Substitutions in a minibinder against a PPM-type phosphatase domain

Our target is a PPM-type phosphatase domain-containing protein from unclassified Acidobacteriota.

The target sequence, possibly one domain of the protein: MTAVAGDFYDFVQIDDKHLGILMADVSGHGLPSALIASMLQVALTAQVAHASEPAKVLSGLNRALCGKFTQNFVTAAYVYVDLEKSLMRYAGAGHPPVMQFRPSTGKTNKVLENGLILGMFDEATYEAIECPLEPGDRHVLYTDGILEAASPAAEMYGEDRFMHFMENNDALNAEQFADAFLDDIAKWSGQSAGQGQQDDITLLLFDFKRS

The starting binder, a 64-residue minibinder: HPPRIIRITIDLIVIEDGDTTRTIIRIRNDDASRERVAEGDDVIIIYTDFNTGDRYERRFKIRR

Computed backbone of the complex, before any changes:
């Protein structure tokens, strides 16, 4: 049997200063990814009252998916951004870390607080962390296809290359950065030669600016 | 099926100018853009259809 995989993202528009961002990765042999994505979209809409609380959002999504499949694996990350307070909150369900480049230090940090994957365990619990946003901060939220991009020698791209790329390309605007990063991954994996299959990639940047 | 590559960029902008604060949330992806602009009590959502170039505005009041 062929595995069905898919990336999913969505937003919760809370008000003029608050944004929720969901990213999820669906894999496995069970339901089609589009069906699970539709379940997530509906479930996320039901979480609007909790949109500022990533742990509650992920708990709600977990409950909505439990009992719906047995052969899929759903990872997710949910980020809440508060522009009034210049902060973000994060919770994860088996998802890769958010990469944060901070201009004031010139360093990239990992933002991570993970619980279990969604929909597998009724009693899964989730925790959230809160981080300040500083002017110029660049955050990247992504799916596993990036870190797992393999060179012809079967070496994965990995977190260290990712973090160094962010530190070395901080002058690019968000769109230029996204294009350059995807080109770097393609070169790493040899995909510029146009052969063989590559996993789905979803790349989401959010840049904080204050003037 | 060829693999799907999705790129989303979000600008989260706070502008303070004297007595006013303006916030802008710009969300762009491969086939469309959507801007969410806040001025005082108003939120303006601007949609751009990449294929036609058309822009749409919706204005909402936010209860403080």
């Amino acid at each position: 049997m062929t595995a069905v995989a898919g990336d999913f993202y969505d937003f919760v528009q809370i008000d003029d200063k608050h944004l929720g961002i969901l990213m999820a990765d669906v894999s496995g042999h069970g339901l089609p990814s589009a069906l699970i994505a539709s379940m997530l979209q509906v479930a996320l809409t039901a979480q609007v009252a909790h949109a500022s609380e990533p742990a509650k959002v992920l708990s709600g999504l977990n409950r909505a998916l439990c009992g719906k499949f047995t052969q899929n694996f759903v990872t997710a990350a949910y980020v809440y951004v508060d522009l009034e307070k210049s902060l973000m909150r994060y919770a994860g369900a088996g998802h890769p870390p958010v990469m944060q480049f901070r201009p004031s230090t010139g360093k990239t940090n990992k933002v991570l607080e993970n619980g279990l994957i969604l929909g597998m365990f009724d009693e899964a619990t989730y925790e959230a962390i809160e981080c300040p946003l500083e002017p110029g901060d660049r955050h990247v939220l992504y799916t596993d296809g990036i870190l797992e991009a393999a060179s012809p020698a079967a070496e994965m791209y990995g977190e260290d290359r990712f973090m160094h790329f962010m530190e070395n390309n901080d002058a690019l605007n968000a769109e230029q950065f996204a294009d350059a990063f995807l080109d770097d991954i393609a070169k790493w994996s040899g995909q510029s030669a146009g052969q063989g299959q590559q996993d789905d990639i979803t790349l989401l940047l959010f840049d904080f600016k204050r003037s | 099926h060829p693999p799907r590559i999705i790129r989303i960029t979000i600008d989260l902008i706070v502008i303070e100018d004297g007595d006013t604060t303006r916030t802008i949330i710009r969300i762009r992806n491969d086939d469309a853009s959507r801007e969410r602009v806040a001025e005082g009590d108003d939120v303006i959502i601007i949609y751009t259809d990449f294929n036609t170039g058309d822009r749409y505005e919706r204005r909402f009041k936010i209860r403080r």

Nothing here comes from an assay; every structure and every effect on binding is a model's prediction.

We begin with I10M+N29F, taking the starting binder as the parent, our best design so far. I10, in the binder's first strand, lies against the target's F11, L19, I21, L204 and F206, while N29, in the second strand, grazes Y9. In this mutant, predicted recognition of the target is far poorer than in the parent. No reliable pose emerges. Flexible methionine may fit this greasy patch less well than branched isoleucine, though the bulky phenylalanine could equally be responsible.

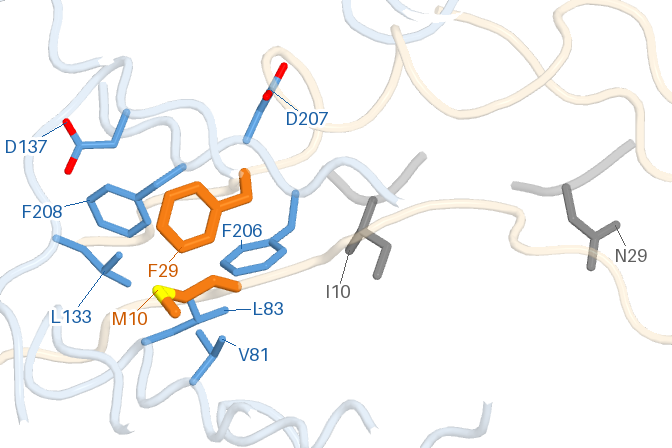
I10M+N29F is overlaid on the parent's pose near target V81, L83 and F206, with old side chains gray, new ones orange and target residues blue. The close-ups each come from a single predicted structure, whose polar contacts are dashed; the text goes by what most predictions agree on, which may be fewer bonds.

Next is E16S+T23D. The binder's E16 forms a salt bridge with target R210, and its T23 hydrogen-bonds to the backbone of target D16 while touching K17 and L83. As a result of these substitutions, much predicted affinity is lost, and the binder's placement becomes uncertain. Serine cannot make the salt bridge, and aspartate may be repelled by the target's D16.

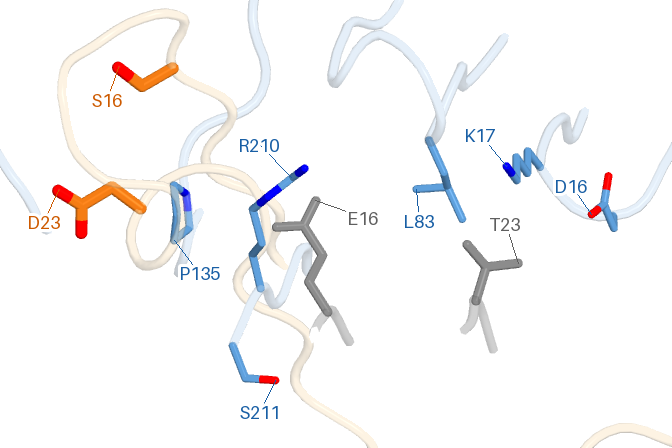
E16S+T23D is overlaid on the parent's pose beside target D16, K17 and R210.

Now take R4K+I15Y+R28I. The binder's R4, in the opening loop, makes backbone hydrogen bonds with target D200 and I201; I15 brushes target S211; and R28 pairs with target E175. The predicted effect on binding is unfavorable. Without a dependable pose we can only infer why: lysine keeps its charge, but isoleucine gives up the salt bridge to E175.

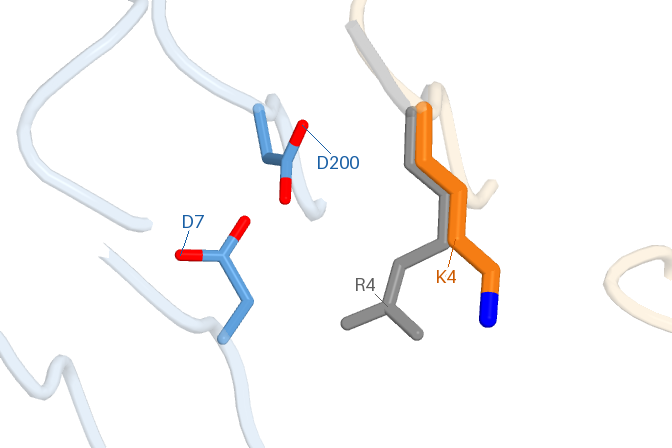
R4K is shown with target D7 and D200.

Consider I8W+D11W, both in the first strand. I8 rests on target Y9 and L204, while D11 sits between an attraction to target K209 and a repulsion from D207. Modelled recognition is far poorer than the parent's, with no trustworthy arrangement of the two chains. Tryptophan may be too large for position 8, and at position 11 it removes the salt bridge along with the repulsion.

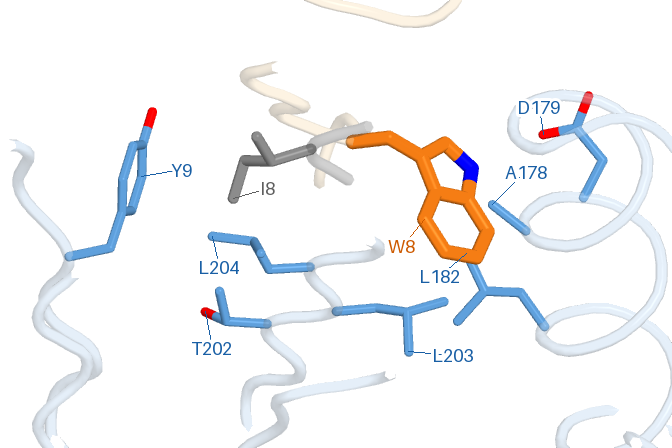
I8W is overlaid on the parent's pose near target Y9, L182 and L204.

I5L+I6L+R7K changes consecutive residues of that strand. I5 and R7 lean on the target's helical L182, R7 also pairs with D179, and I6 touches Y9 and T202. Predicted affinity drops, and the model cannot settle on a pose. These substitutions look conservative, but isoleucine branches next to the backbone and favors strands more than leucine does, so the strand itself may suffer.

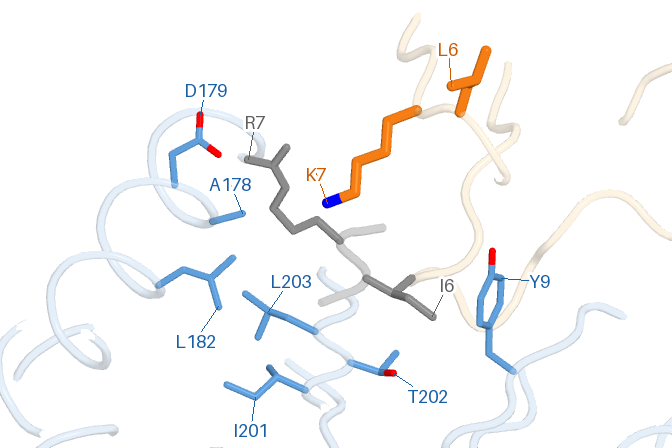
I6L+R7K is overlaid on the parent's pose near target Y9, D179 and T202.

With I10R+V14I we return to I10 in its hydrophobic patch and add V14, which lies on target L83, F208 and R210. The computed effect on binding is strongly unfavorable. The new contacts cannot be read with any certainty, but burying arginine's charge among nonpolar side chains is probably costly. The slightly larger residue at position 14 may also contribute.

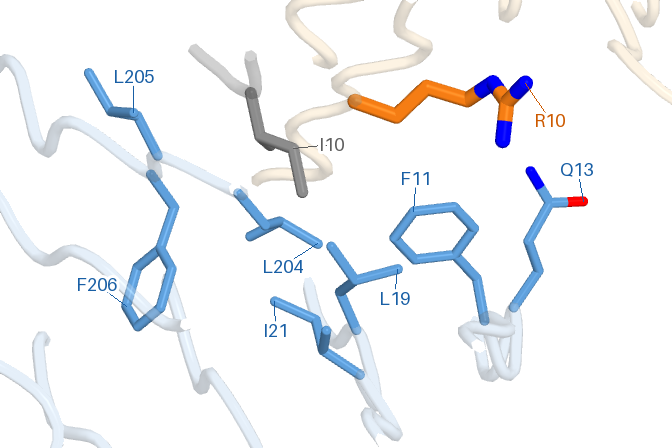
I10R is overlaid on the parent's pose among target F11, L19, I21 and F206.

Next comes T9Y+L12N. The binder's T9 faces the target helix at A174 and E175, and L12 nestles among V81, L83, F206 and F208. Predicted recognition falls below the parent's, and the complex is poorly defined. Polar asparagine seems a weak substitute for leucine in such oily surroundings, and tyrosine may crowd the helix.

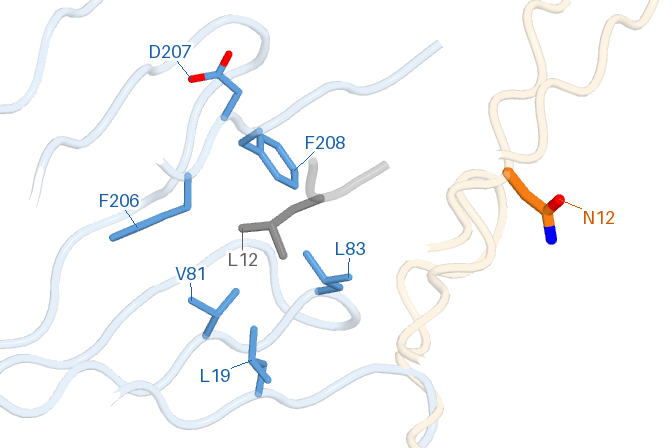
L12N is overlaid on the parent's pose among target V81, L83, F206 and F208.

V14D+R36N+A38R involves two strands. V14 sits against target L83, F208 and R210, while in the binder's third strand R36 touches target Q13 and A38 touches D16. Expected affinity falls sharply, and no convincing pose remains. Aspartate probably suits neither the strand nor the nonpolar L83 and F208, although we cannot separate it from the other substitutions.

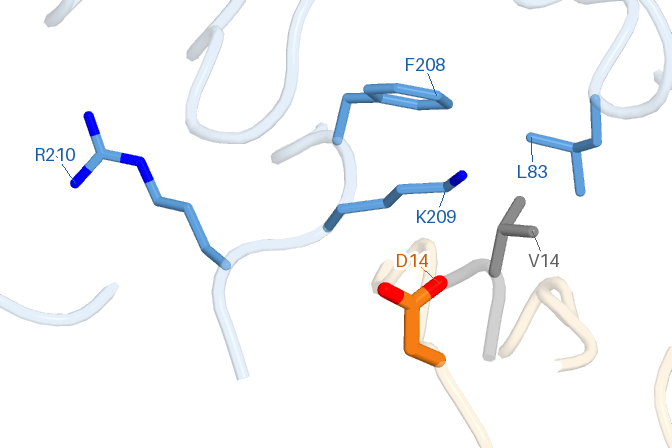
V14D is shown with target L83, F208, K209 and R210.

Now consider R4Y+I10V+N29F. The binder's R4 holds target D200 and I201 through its backbone, I10 covers the patch around F206, and N29 skims Y9. The predicted effect is strongly unfavorable, leaving the binding geometry unresolved. Valine may underfill the patch, and tyrosine removes a positive charge near D200. N29F has now appeared in both this mutant and I10M+N29F, so it remains a suspect too.

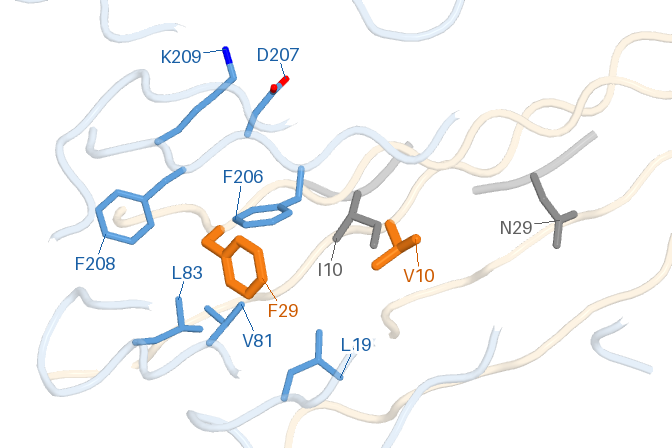
I10V+N29F is shown with target L19, V81, L83 and F206.

In R28P+R34A, two binder arginines are replaced. R28 forms the salt bridge to target E175, and R34, in the third strand, only just reaches target F11. Modelled recognition is far poorer than the parent's, and the pose is unreliable. Like isoleucine earlier, proline cannot pair with E175; it also lacks a backbone NH and may disrupt the second strand.

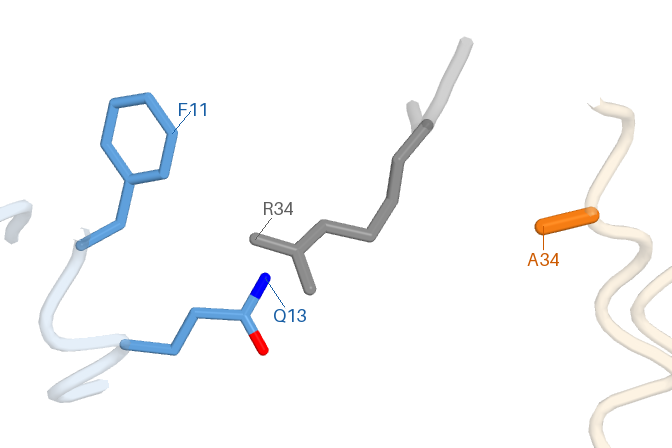
R34A is overlaid on the parent's pose near target F11 and Q13.

V14I+E16Q alters the end of the first strand, where V14 touches target L83, F208 and R210, and E16 pairs with R210. Predicted affinity is lost, and the model places the binder with little certainty. Glutamine keeps glutamate's shape without its charge, which suggests that the salt bridge matters, though the extra carbon at position 14 could also count.

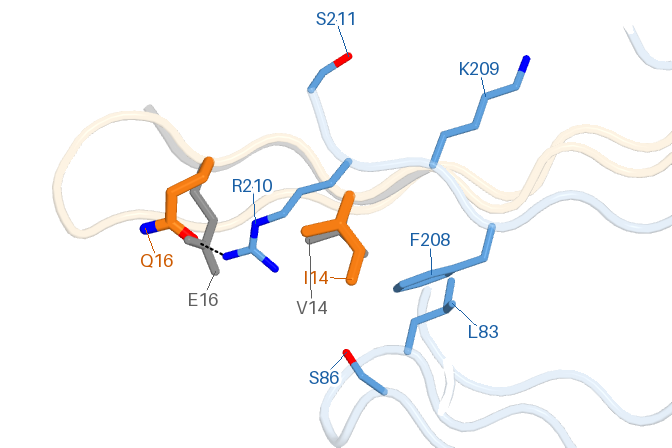
V14I+E16Q is shown with target L83, F208 and R210.

Then we have I6F+E16V. I6 rests on target Y9 and T202, with backbone bonds to I201 and L203, and E16 is again the partner of R210. The computed effect is strongly unfavorable, with no firm pose to inspect. Phenylalanine may crowd Y9. Serine, glutamine and valine at position 16 all lack the negative charge, a consistent pattern, although none is tested alone.

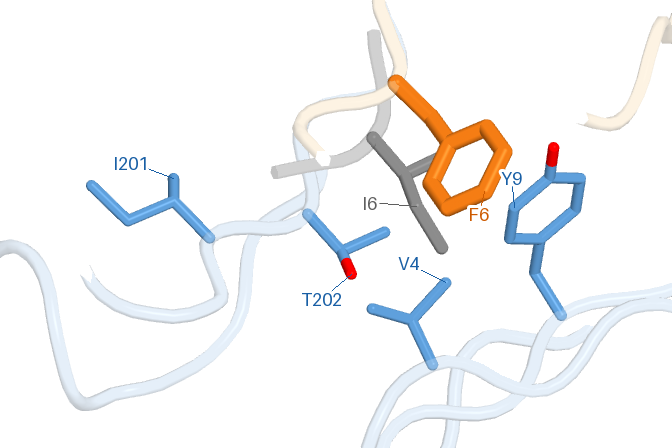
I6F is shown with target V4, Y9, I201 and T202.

I27T+R34K concerns the target's F11, which the binder's I27 lies against from the second strand and R34 barely reaches. Predicted recognition is poorer than the parent's, and the docking is uncertain. Threonine keeps the branching but is smaller and more polar, so it may cover the aromatic ring less well.

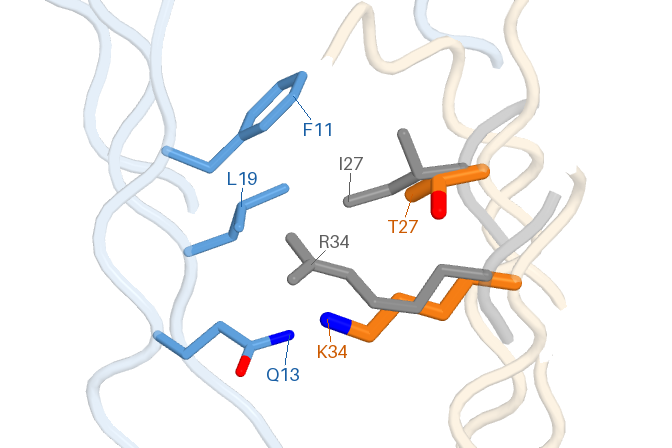
I27T+R34K is overlaid on the parent's pose near target F11, Q13 and L19.

H1R+P3R takes us to the binder's opening loop. H1 has no lasting contact with the target, and P3 touches target Q198. As a result of these substitutions, predicted affinity is gained, and this mutant becomes the parent. R1 forms a salt bridge with target D200, while R3 hydrogen-bonds to the backbone of D199 and lies against I201. The binder's R4 now leans on D200 as well. Long, positive side chains plausibly suit this acidic loop, though we cannot divide the credit between them.

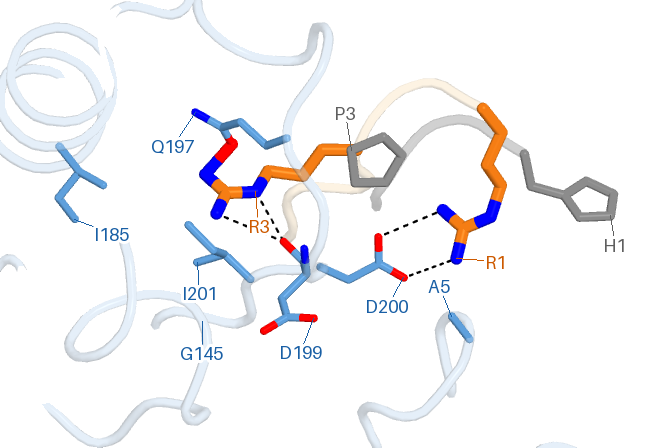
H1R+P3R is shown with target D199, D200 and I201.

On that parent we try I8V+N29D+R34N. I8 rests on target Y9 and L204, N29 grazes Y9, and R34 here brushes Q13. The predicted effect on binding is favorable, and all three substitutions carry forward. V8 keeps the same partners, D29 hydrogen-bonds to Y9, and N34 has no steady target contact. Elsewhere, the binder's T23 and I25 gain contacts with target D16 while A38 loses its own. The bond to Y9 may help, and valine evidently fits where tryptophan may not, but no substitution is isolated.

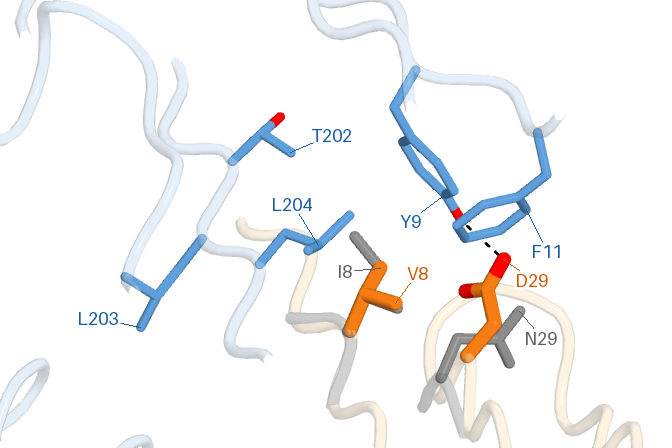
I8V+N29D is shown with target Y9, F11 and L204.

Now take D29N+I62K. D29 holds the hydrogen bond to target Y9, and I62, in the binder's closing loop, touches target D15. In this mutant, predicted recognition is greatly improved over the parent, and both substitutions are kept. The restored N29 still bonds to Y9, so that contact needs no charge. K62 forms a salt bridge with target D16, which the binder's R36 and A38 now touch too. Some packing is lost, including I10 against target L19 and V14 against F208. The new charge pair is a plausible reason for the gain, although removing the negative charge at position 29 may also help.

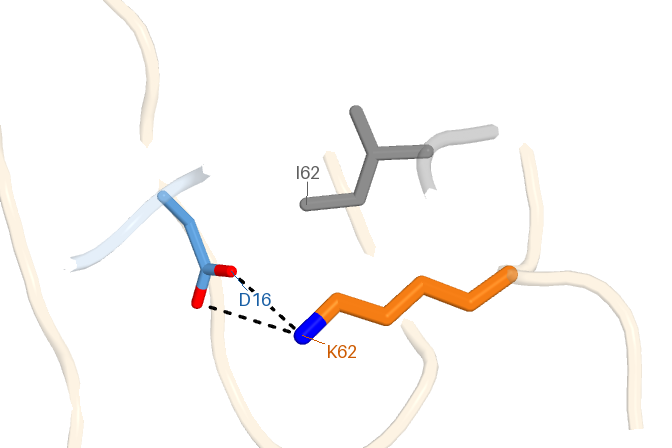
I62K is shown beside target D16, with the previous binder overlaid on the new pose.

That mutant is the best design overall. It differs from the start by H1R+P3R+I8V+R34N+I62K, has a confidently modelled interface, and is predicted to bind far better.

Its sequence: RPRRIIRVTIDLIVIEDGDTTRTIIRIRNDDASNERVAEGDDVIIIYTDFNTGDRYERRFKKRR

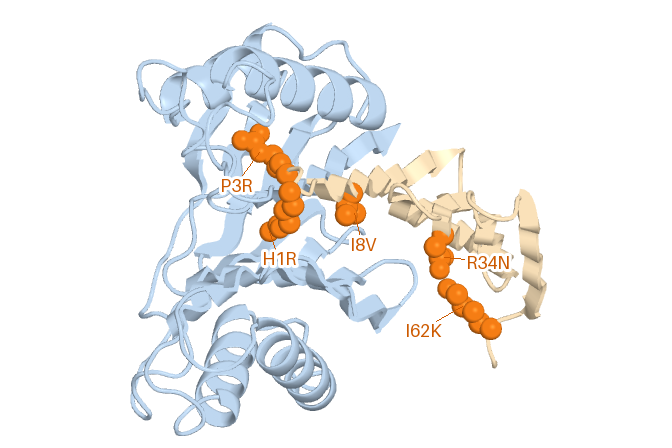
The whole final complex has the target in pale blue, the binder in pale orange and the side chains that differ from the start as orange spheres.

So what does this target want? The predictions favor a binder strand whose backbone pairs with the target from I201 to S211. Along it they favor moderately sized hydrophobic side chains: I6 and either valine or isoleucine at position 8 against target Y9, I10 against F11, I21, L204 and F206, L12 among V81, L83 and F208, and V14 against L83. From the second strand, I27 covers target F11, and a small polar residue at position 29 bonds to Y9.

Around that core, the predictions favor complementary charges. The binder's R1 meets target D200, with R3 alongside; R7 meets D179, R28 meets E175, E16 meets R210, and K62 meets D16. They disfavor designs that put charged, polar or bulky aromatic residues into the hydrophobic row, place proline in a strand, or give up these salt bridges. Because every mutant combines substitutions, each preference is an inference, but the predicted gains come from designs that keep the central strand nearly intact and add polar contacts at its margins.